Designing a nanobody against citrate lyase holo-[acyl-carrier protein] synthase

A surface where helices meet a β-strand poses a mixed chemical problem: a binder has to cover leucine and tryptophan side chains without leaving the neighbouring charges and backbone groups short of partners. Here that surface belongs to citrate lyase holo-[acyl-carrier protein] synthase from Ligilactobacillus, and the binder is a 121-residue nanobody.

Target sequence: MVSRLFATGQPQTIQDVLANKDRRAARQGELCSRFPEQTIVNLKLNIPGPIKNNPELQEMFNLGSQELLNRLLEGRADTLIWQNTWDEPTGDELFLVLDQDLMKVKQLTTKFEEEFELGRLFDADVLSQQTQDKPVSRSVLGLPSRKCFICSRPAKECARSRRHSVEDLQQAISLAWAQLKADN

Starting nanobody: QVQLVESGGGLVQAGGSLRLSCAASGFTRNVLYAAWYRQAPGKEREWVAAILELFNLRRYADSVKGRFTISRDNAKNTVYLQMNSLKPEDTAVYYCNVRMQEEEDFIENYWGQGTQVTVSA

All structures and changes in binding come from computation, not measurement. Numbering is sequential along each chain and follows no antibody scheme. Substitutions are always in the binder, and each mutant is compared with the parent sequence, meaning the best design so far.

Mutant 1. In p.Phe55His + p.Gln101Leu + p.Ile107Thr, the old CDR2 phenylalanine lies against target Asn62, Ser65, Gln66 and Leu69. In CDR3, Gln101 and Ile107 touch target Trp82, and the glutamine hydrogen-bonds to the backbone of target Gln83. After these substitutions, the binder is predicted to show a large loss in affinity. No reliable binding geometry emerges, so the cause cannot be located.

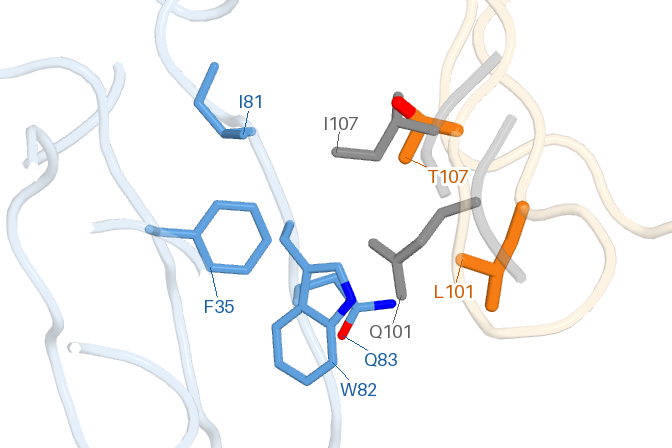
Substitutions p.Ile107Thr + p.Gln101Leu on the parent's pose near target Ile81, Trp82 and Gln83, with old side chains gray, new ones orange and target residues blue. Only one of the repeated predictions is pictured each time, with dashes for its possible hydrogen bonds; the description keeps to bonds found in a majority of the models.

Mutant 2. The single substitution p.Gln101Lys puts an amine in place of the amide that meets target Trp82 and Gln83. The bottom line is much poorer predicted binding. The complex is poorly defined, but a positive charge may be costly to bury here.

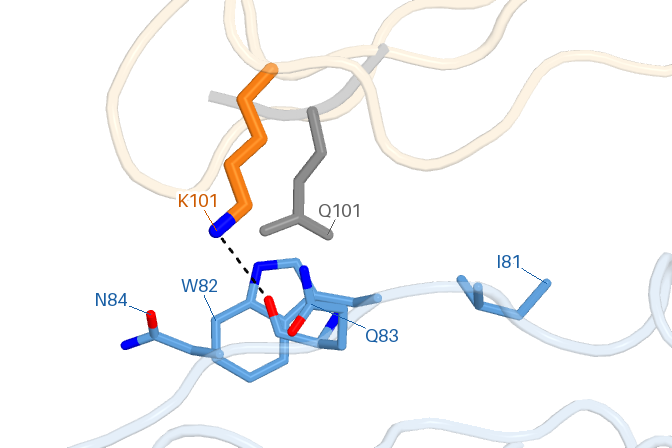
Substitution p.Gln101Lys beside target Trp82, Gln83 and Asn84.

Mutant 3. Next, p.Leu57Tyr + p.Arg59Gln + p.Gln101Val changes that glutamine and two CDR2 residues. Leu57 touches target Leu69, while Arg59 hydrogen-bonds to target Asn70, lies along Leu73 and Ala77, and pairs with Glu74. The takeaway is that modelled binding deteriorates sharply. With no trustworthy structure, the missing salt bridge is only one plausible cause.

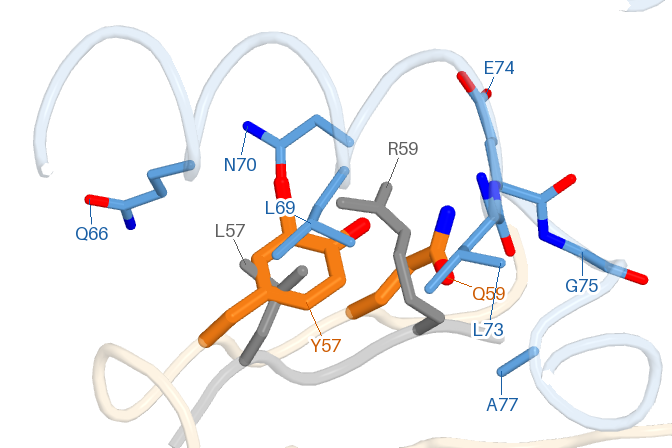
Substitutions p.Arg59Gln + p.Leu57Tyr with target Leu69, Asn70 and Glu74.

Mutant 4. With p.Leu52Phe + p.Arg59Tyr + p.Ile107Phe, aromatic rings replace the residues that contact target Leu80, Glu74 and Trp82, respectively. The binder is expected to lose a great deal of affinity. Its placement is uncertain; crowding by the rings and removal of the charge could both contribute.

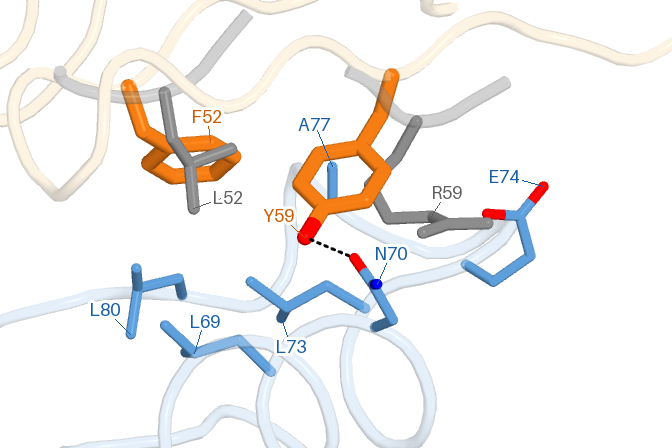
Substitutions p.Arg59Tyr + p.Leu52Phe near target Leu73, Glu74 and Leu80.

Mutant 5. The set p.Leu32Ile + p.Leu54Val + p.Phe55Asp alters a CDR1 leucine resting on target Leu80 and Gln83, and two CDR2 residues sharing target Leu69. The net result is far weaker computed binding. No dependable complex is found. I suspect that a shorter branch and a carboxylate cover the target leucine poorly, although no substitution is isolated.

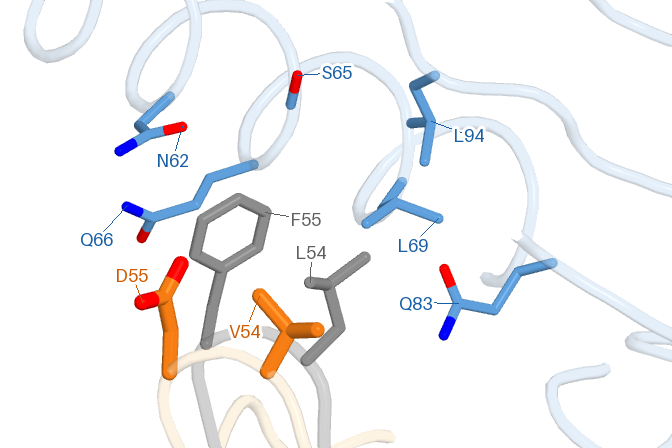
Substitutions p.Phe55Asp + p.Leu54Val on the parent's pose, with target Ser65, Gln66 and Leu69.

Mutant 6. In p.Leu52Phe + p.Leu54Ala + p.Glu103Asp, the old leucines contact target Leu80 and Leu69, respectively, and the glutamate only grazes target Trp82 and Asn84. Predicted binding falls steeply. The new contacts cannot be read, but enlarging one leucine while truncating the other may spoil the fit of CDR2.

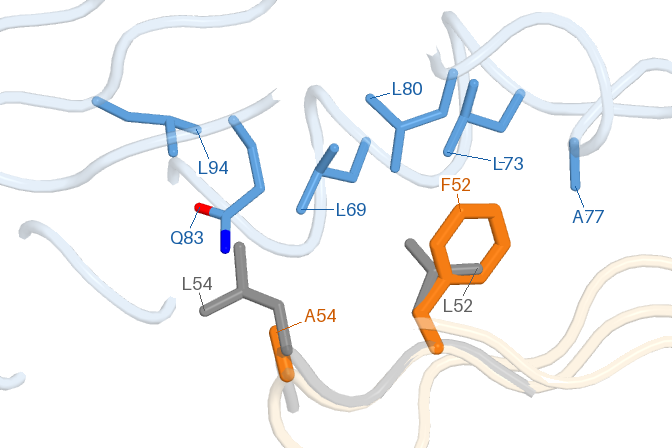
Substitutions p.Leu52Phe + p.Leu54Ala on the parent's pose, near target Leu69, Leu80 and Leu94.

Mutant 7. All of p.Leu52Thr + p.Leu57Phe + p.Arg59Leu falls in CDR2, at residues that meet target Leu80, Leu69 and Glu74 in turn. The binder is predicted to suffer a large drop in affinity, and it finds no convincing orientation. Every replacement of binder Arg59 so far accompanies a loss, which suggests that it matters, though it never changes alone.

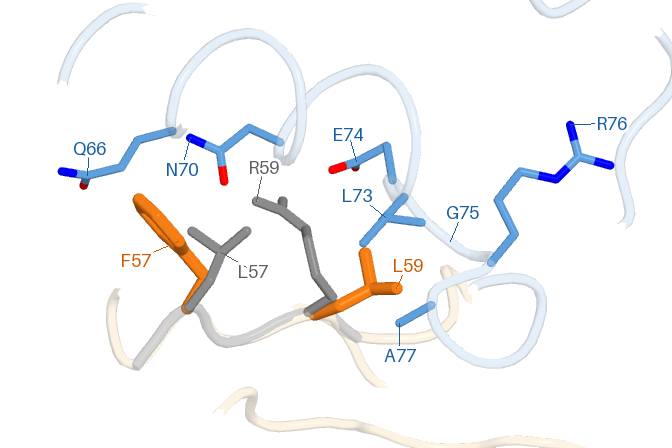
Substitutions p.Arg59Leu + p.Leu57Phe on the parent's pose, beside target Asn70, Leu73 and Glu74.

Mutant 8. The combination p.Leu52Ile + p.Phe55His + p.Gln101Leu changes the leucine on target Leu80, the phenylalanine on the target helix and the glutamine at target Trp82 and Gln83. The bottom line is improved predicted binding, and this becomes the parent sequence. Ile52 reaches target Leu73 as well as Leu80, His55 hydrogen-bonds to target Ser65, and binder Leu54 picks up target Leu94. Leu101 stays on target Trp82 without the backbone bond. Histidine plausibly suits this polar stretch of helix, but His55 and Leu101 also appear in mutant 1, so their value seems to depend on context.

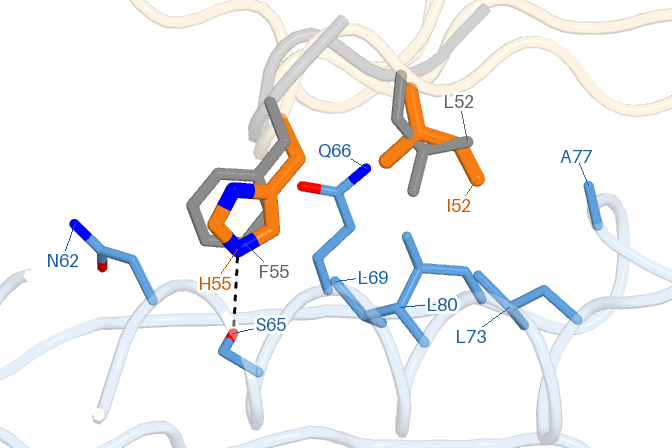
Substitutions p.Phe55His + p.Leu52Ile with target Ser65, Leu73 and Leu80.

Mutant 9. In p.Leu57Tyr + p.Arg99Val + p.Asp105Met, the leucine touches target Leu69, the arginine hydrogen-bonds to the backbone of target Asp78 and Leu80, and the aspartate brushes target Arg34 and Trp82. Modelled binding deteriorates severely. The geometry is unresolved, but a valine side chain cannot donate those hydrogen bonds, a likely part of the cost.

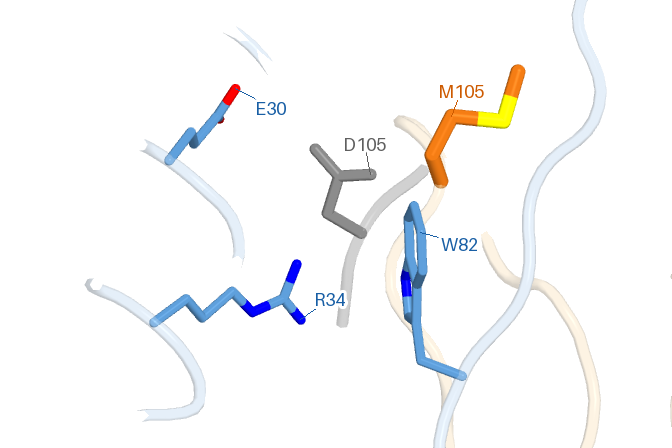
Substitution p.Asp105Met on the parent's pose, near target Glu30, Arg34 and Trp82.

Mutant 10. The set p.Leu57Arg + p.Arg99Ser + p.Glu104Lys changes the same leucine and arginine, plus a glutamate at the fringe of target Trp82. The binder is expected to show far less affinity than the parent sequence. It cannot be placed reliably. Serine is probably too short to bridge the target backbone, and the other charge changes may add to the penalty.

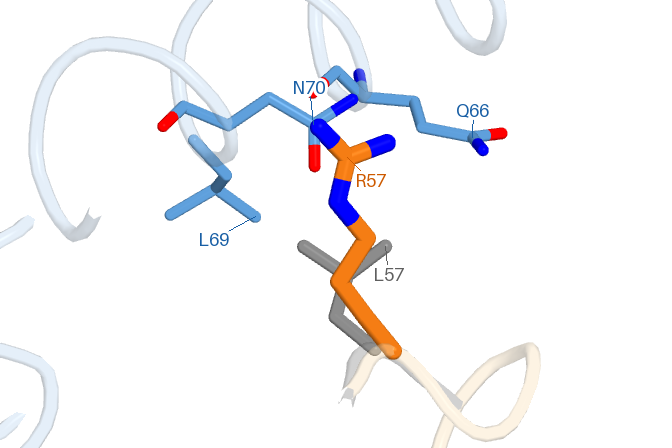
Substitution p.Leu57Arg on the parent's pose, with target Gln66, Leu69 and Asn70.

Mutant 11. On its own, p.Leu32Ile reshapes a side chain that now lies along target Leu80, Ile81, Trp82 and Gln83. The result is much poorer computed binding. There is no credible complex to inspect; branching closer to the backbone may fit badly in this particular parent.

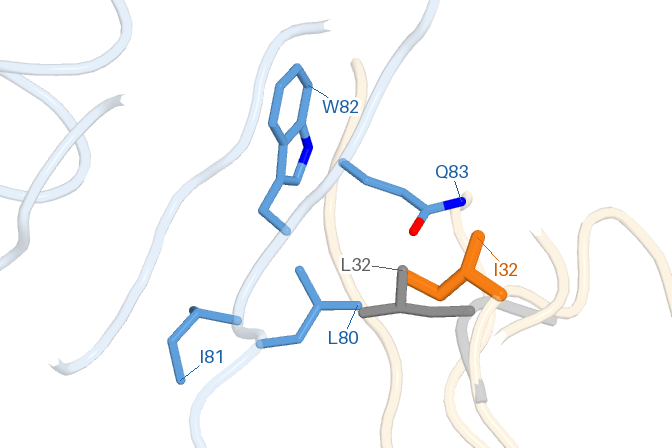
Substitution p.Leu32Ile beside target Leu80 through Gln83.

Mutant 12. In p.Leu32Ile + p.Tyr33Met + p.Ile107Thr, that substitution is joined by changes to the tyrosine on target Asp78 and the isoleucine on target Ile81. Predicted binding improves, and all three are carried forward. Ile32 touches target Leu80 and Gln83, and Met33 stays on target Asp78. Thr107 hydrogen-bonds to the target backbone at Ile81, as binder His55 now does at target Gln66. The threonine hydroxyl may help by satisfying an exposed backbone group. Yet Ile32 and Thr107 each appear in an earlier loss, so the substitutions probably act together.

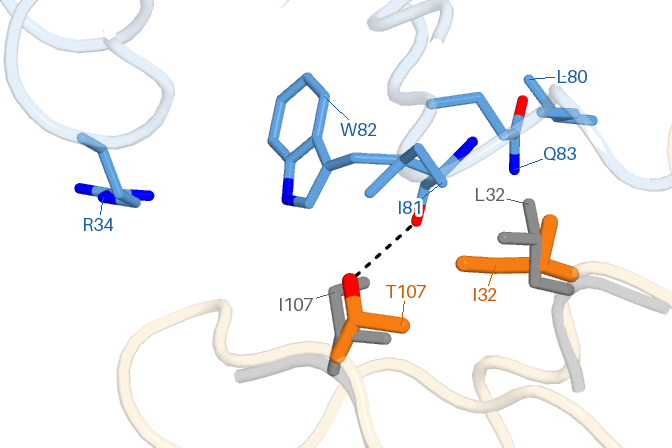
Substitutions p.Leu32Ile + p.Ile107Thr with target Leu80, Ile81 and Gln83.

Mutant 13. The substitution p.Arg99Ile changes only the arginine bonded to the backbone of target Asp78 and Leu80. Afterwards the binder shows a large predicted loss in affinity. It sits differently, with Ile99 against target Ala77. Taken with mutants 9 and 10, this suggests that the long hydrogen-bond donor fixes the binder's orientation.

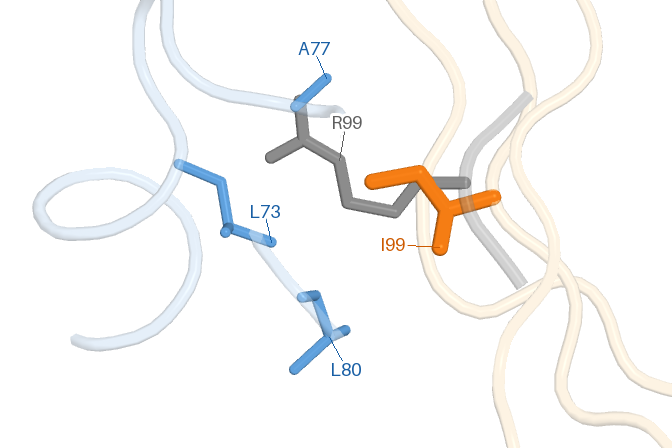
Substitution p.Arg99Ile near target Leu73, Ala77 and Leu80, with the parent laid onto the mutant's pose.

Mutant 14. With p.Ala34Met, a CDR1 residue that has no persistent target contact grows larger. The bottom line is better modelled binding, and the methionine joins the parent sequence. It too stays clear of the target, although binder Arg99 gains contact with target Ile81. The contacts explain little; tighter packing within the nanobody is one possibility.

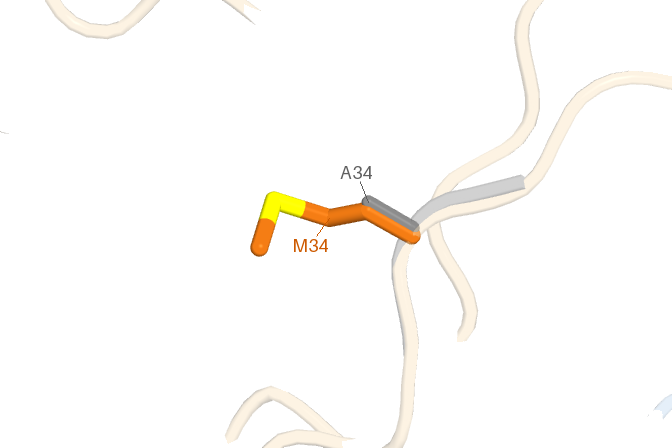
Substitution p.Ala34Met, with no target residue close enough to draw.

Mutant 15. The set p.Arg29Leu + p.Asn30Arg + p.Val31Ile rewrites a stretch of CDR1 with no lasting hold on the target. The takeaway is that predicted binding deteriorates. Arg30 hydrogen-bonds to target Asn84 and the Gln83 backbone, and binder Leu54 reaches target Thr85. However, Ile32 leaves target Gln83 and Arg99 leaves target Ile81. The new bonds may not repay the disturbed packing.

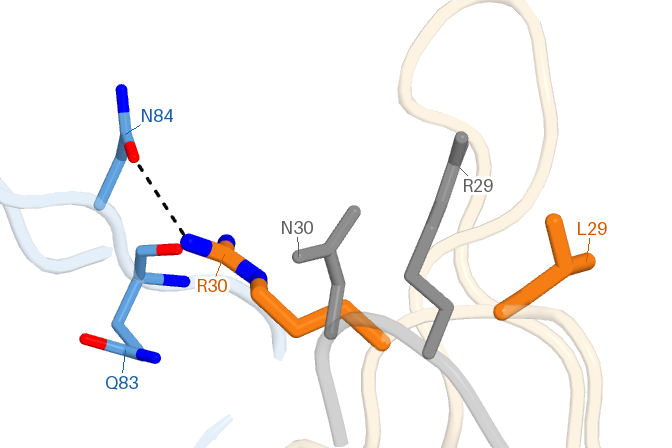
Substitutions p.Asn30Arg + p.Arg29Leu with target Gln83 and Asn84.

Mutant 16. In p.Asn30Arg + p.Met100Ala + p.Glu102Asp, again none of the old residues engages the target consistently. The binder is predicted to gain affinity, making this the parent sequence. Arg30 hydrogen-bonds to target Asn84, Ala100 and Asp102 make no stable contact, and binder Arg99 loses target Ile81. Since mutant 15 also carries Arg30, its companions probably matter, perhaps through the shape of CDR3.

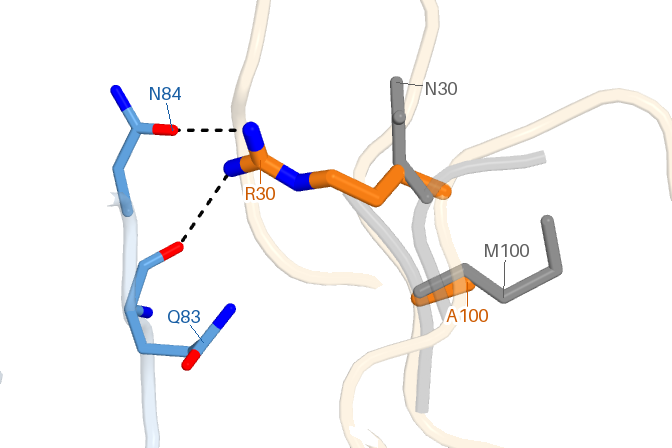
Substitutions p.Asn30Arg + p.Met100Ala with target Gln83 and Asn84.

Mutant 17. The set p.Arg30Asn + p.Glu104Leu + p.Phe106Arg replaces the arginine bonded to target Asn84, a glutamate now clear of the target, and a phenylalanine lying on target Arg34. Computed binding is essentially unaffected, so the parent sequence stays. Asn30 loses the bond and Arg106 only skims target Arg34, while binder Tyr37 gains a hydrogen bond to target Asp78 and nearby packing shifts. These changes may simply cancel.

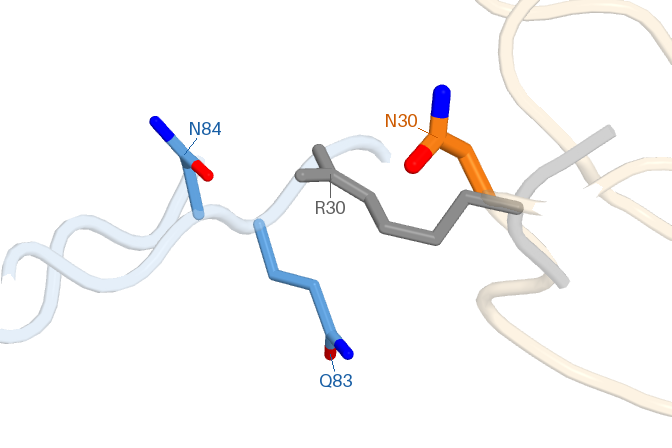
Substitution p.Arg30Asn beside target Gln83 and Asn84.

Mutant 18. In p.His55Tyr + p.Asp105Tyr + p.Thr107Val, the histidine bonds to target Ser65 and the threonine to the backbone of target Ile81. The aspartate by now forms salt bridges with target Arg27 and Arg34. Predicted binding deteriorates sharply. The binder shifts, leaving Tyr55 on target Asn62 alone, while Tyr105 and Val107 lie against target Trp82 and pair backbone to backbone with target Gln83 and Ile81, respectively. That pairing apparently cannot replace the lost salt bridges and side-chain hydrogen bonds.

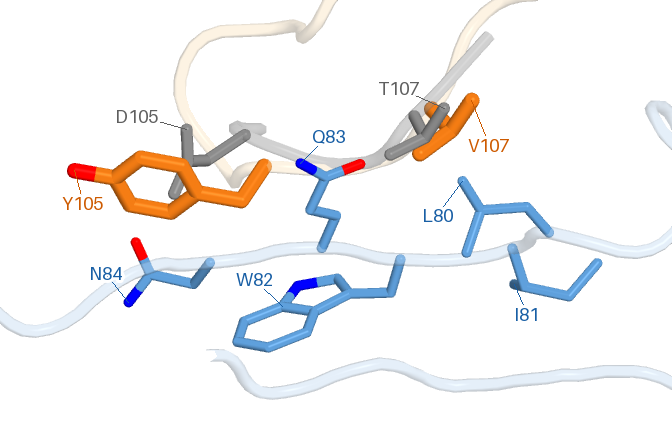
Substitutions p.Asp105Tyr + p.Thr107Val along target Leu80 through Asn84, with the parent laid onto the mutant's pose.

The best design is mutant 16, which accumulates the substitutions of mutants 8, 12, 14 and 16. It is predicted to bind far better than the starting nanobody, and its interface is modelled with confidence.

Final sequence: QVQLVESGGGLVQAGGSLRLSCAASGFTRRVIMMAWYRQAPGKEREWVAAIIELHNLRRYADSVKGRFTISRDNAKNTVYLQMNSLKPEDTAVYYCNVRALDEEDFTENYWGQGTQVTVSA

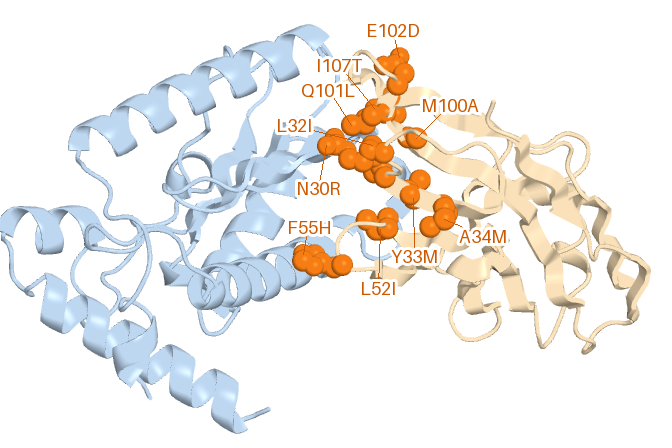
The final complex, with the target pale blue, the binder pale orange and side chains that differ from the start as orange spheres.

The predictions favor aliphatic packing framed by well-placed polar groups. The clearest requirement is binder Arg99, reaching the backbone of target Asp78 and Leu80. Binder Arg59 and Lys65 pair with target Glu74, and binder Asp105 with target Arg27 and Arg34, though none is tested alone. The favored design also has a compact polar ring at binder position 55 for target Ser65, and a small hydroxyl at 107 for the backbone of target Ile81. The hydrogen bond from binder Arg30 looks more dispensable.

For packing, binder Ile32, Ile52, Leu54 and Leu57 cover the target's Leu69, Leu73, Leu80 and Leu94. Binder Leu101 rests on target Trp82, framework Trp47 covers target Gly75 through Asp78, and binder Met34 seems to help indirectly. The predictions argue against removing Arg99 or putting lysine at 101 and, less directly, against replacing Arg59, shortening Leu54 or putting aromatic rings at 52 and 57. They also favor judging substitutions in combination, since a side chain that is costly alone can belong to a better design once its neighbours change.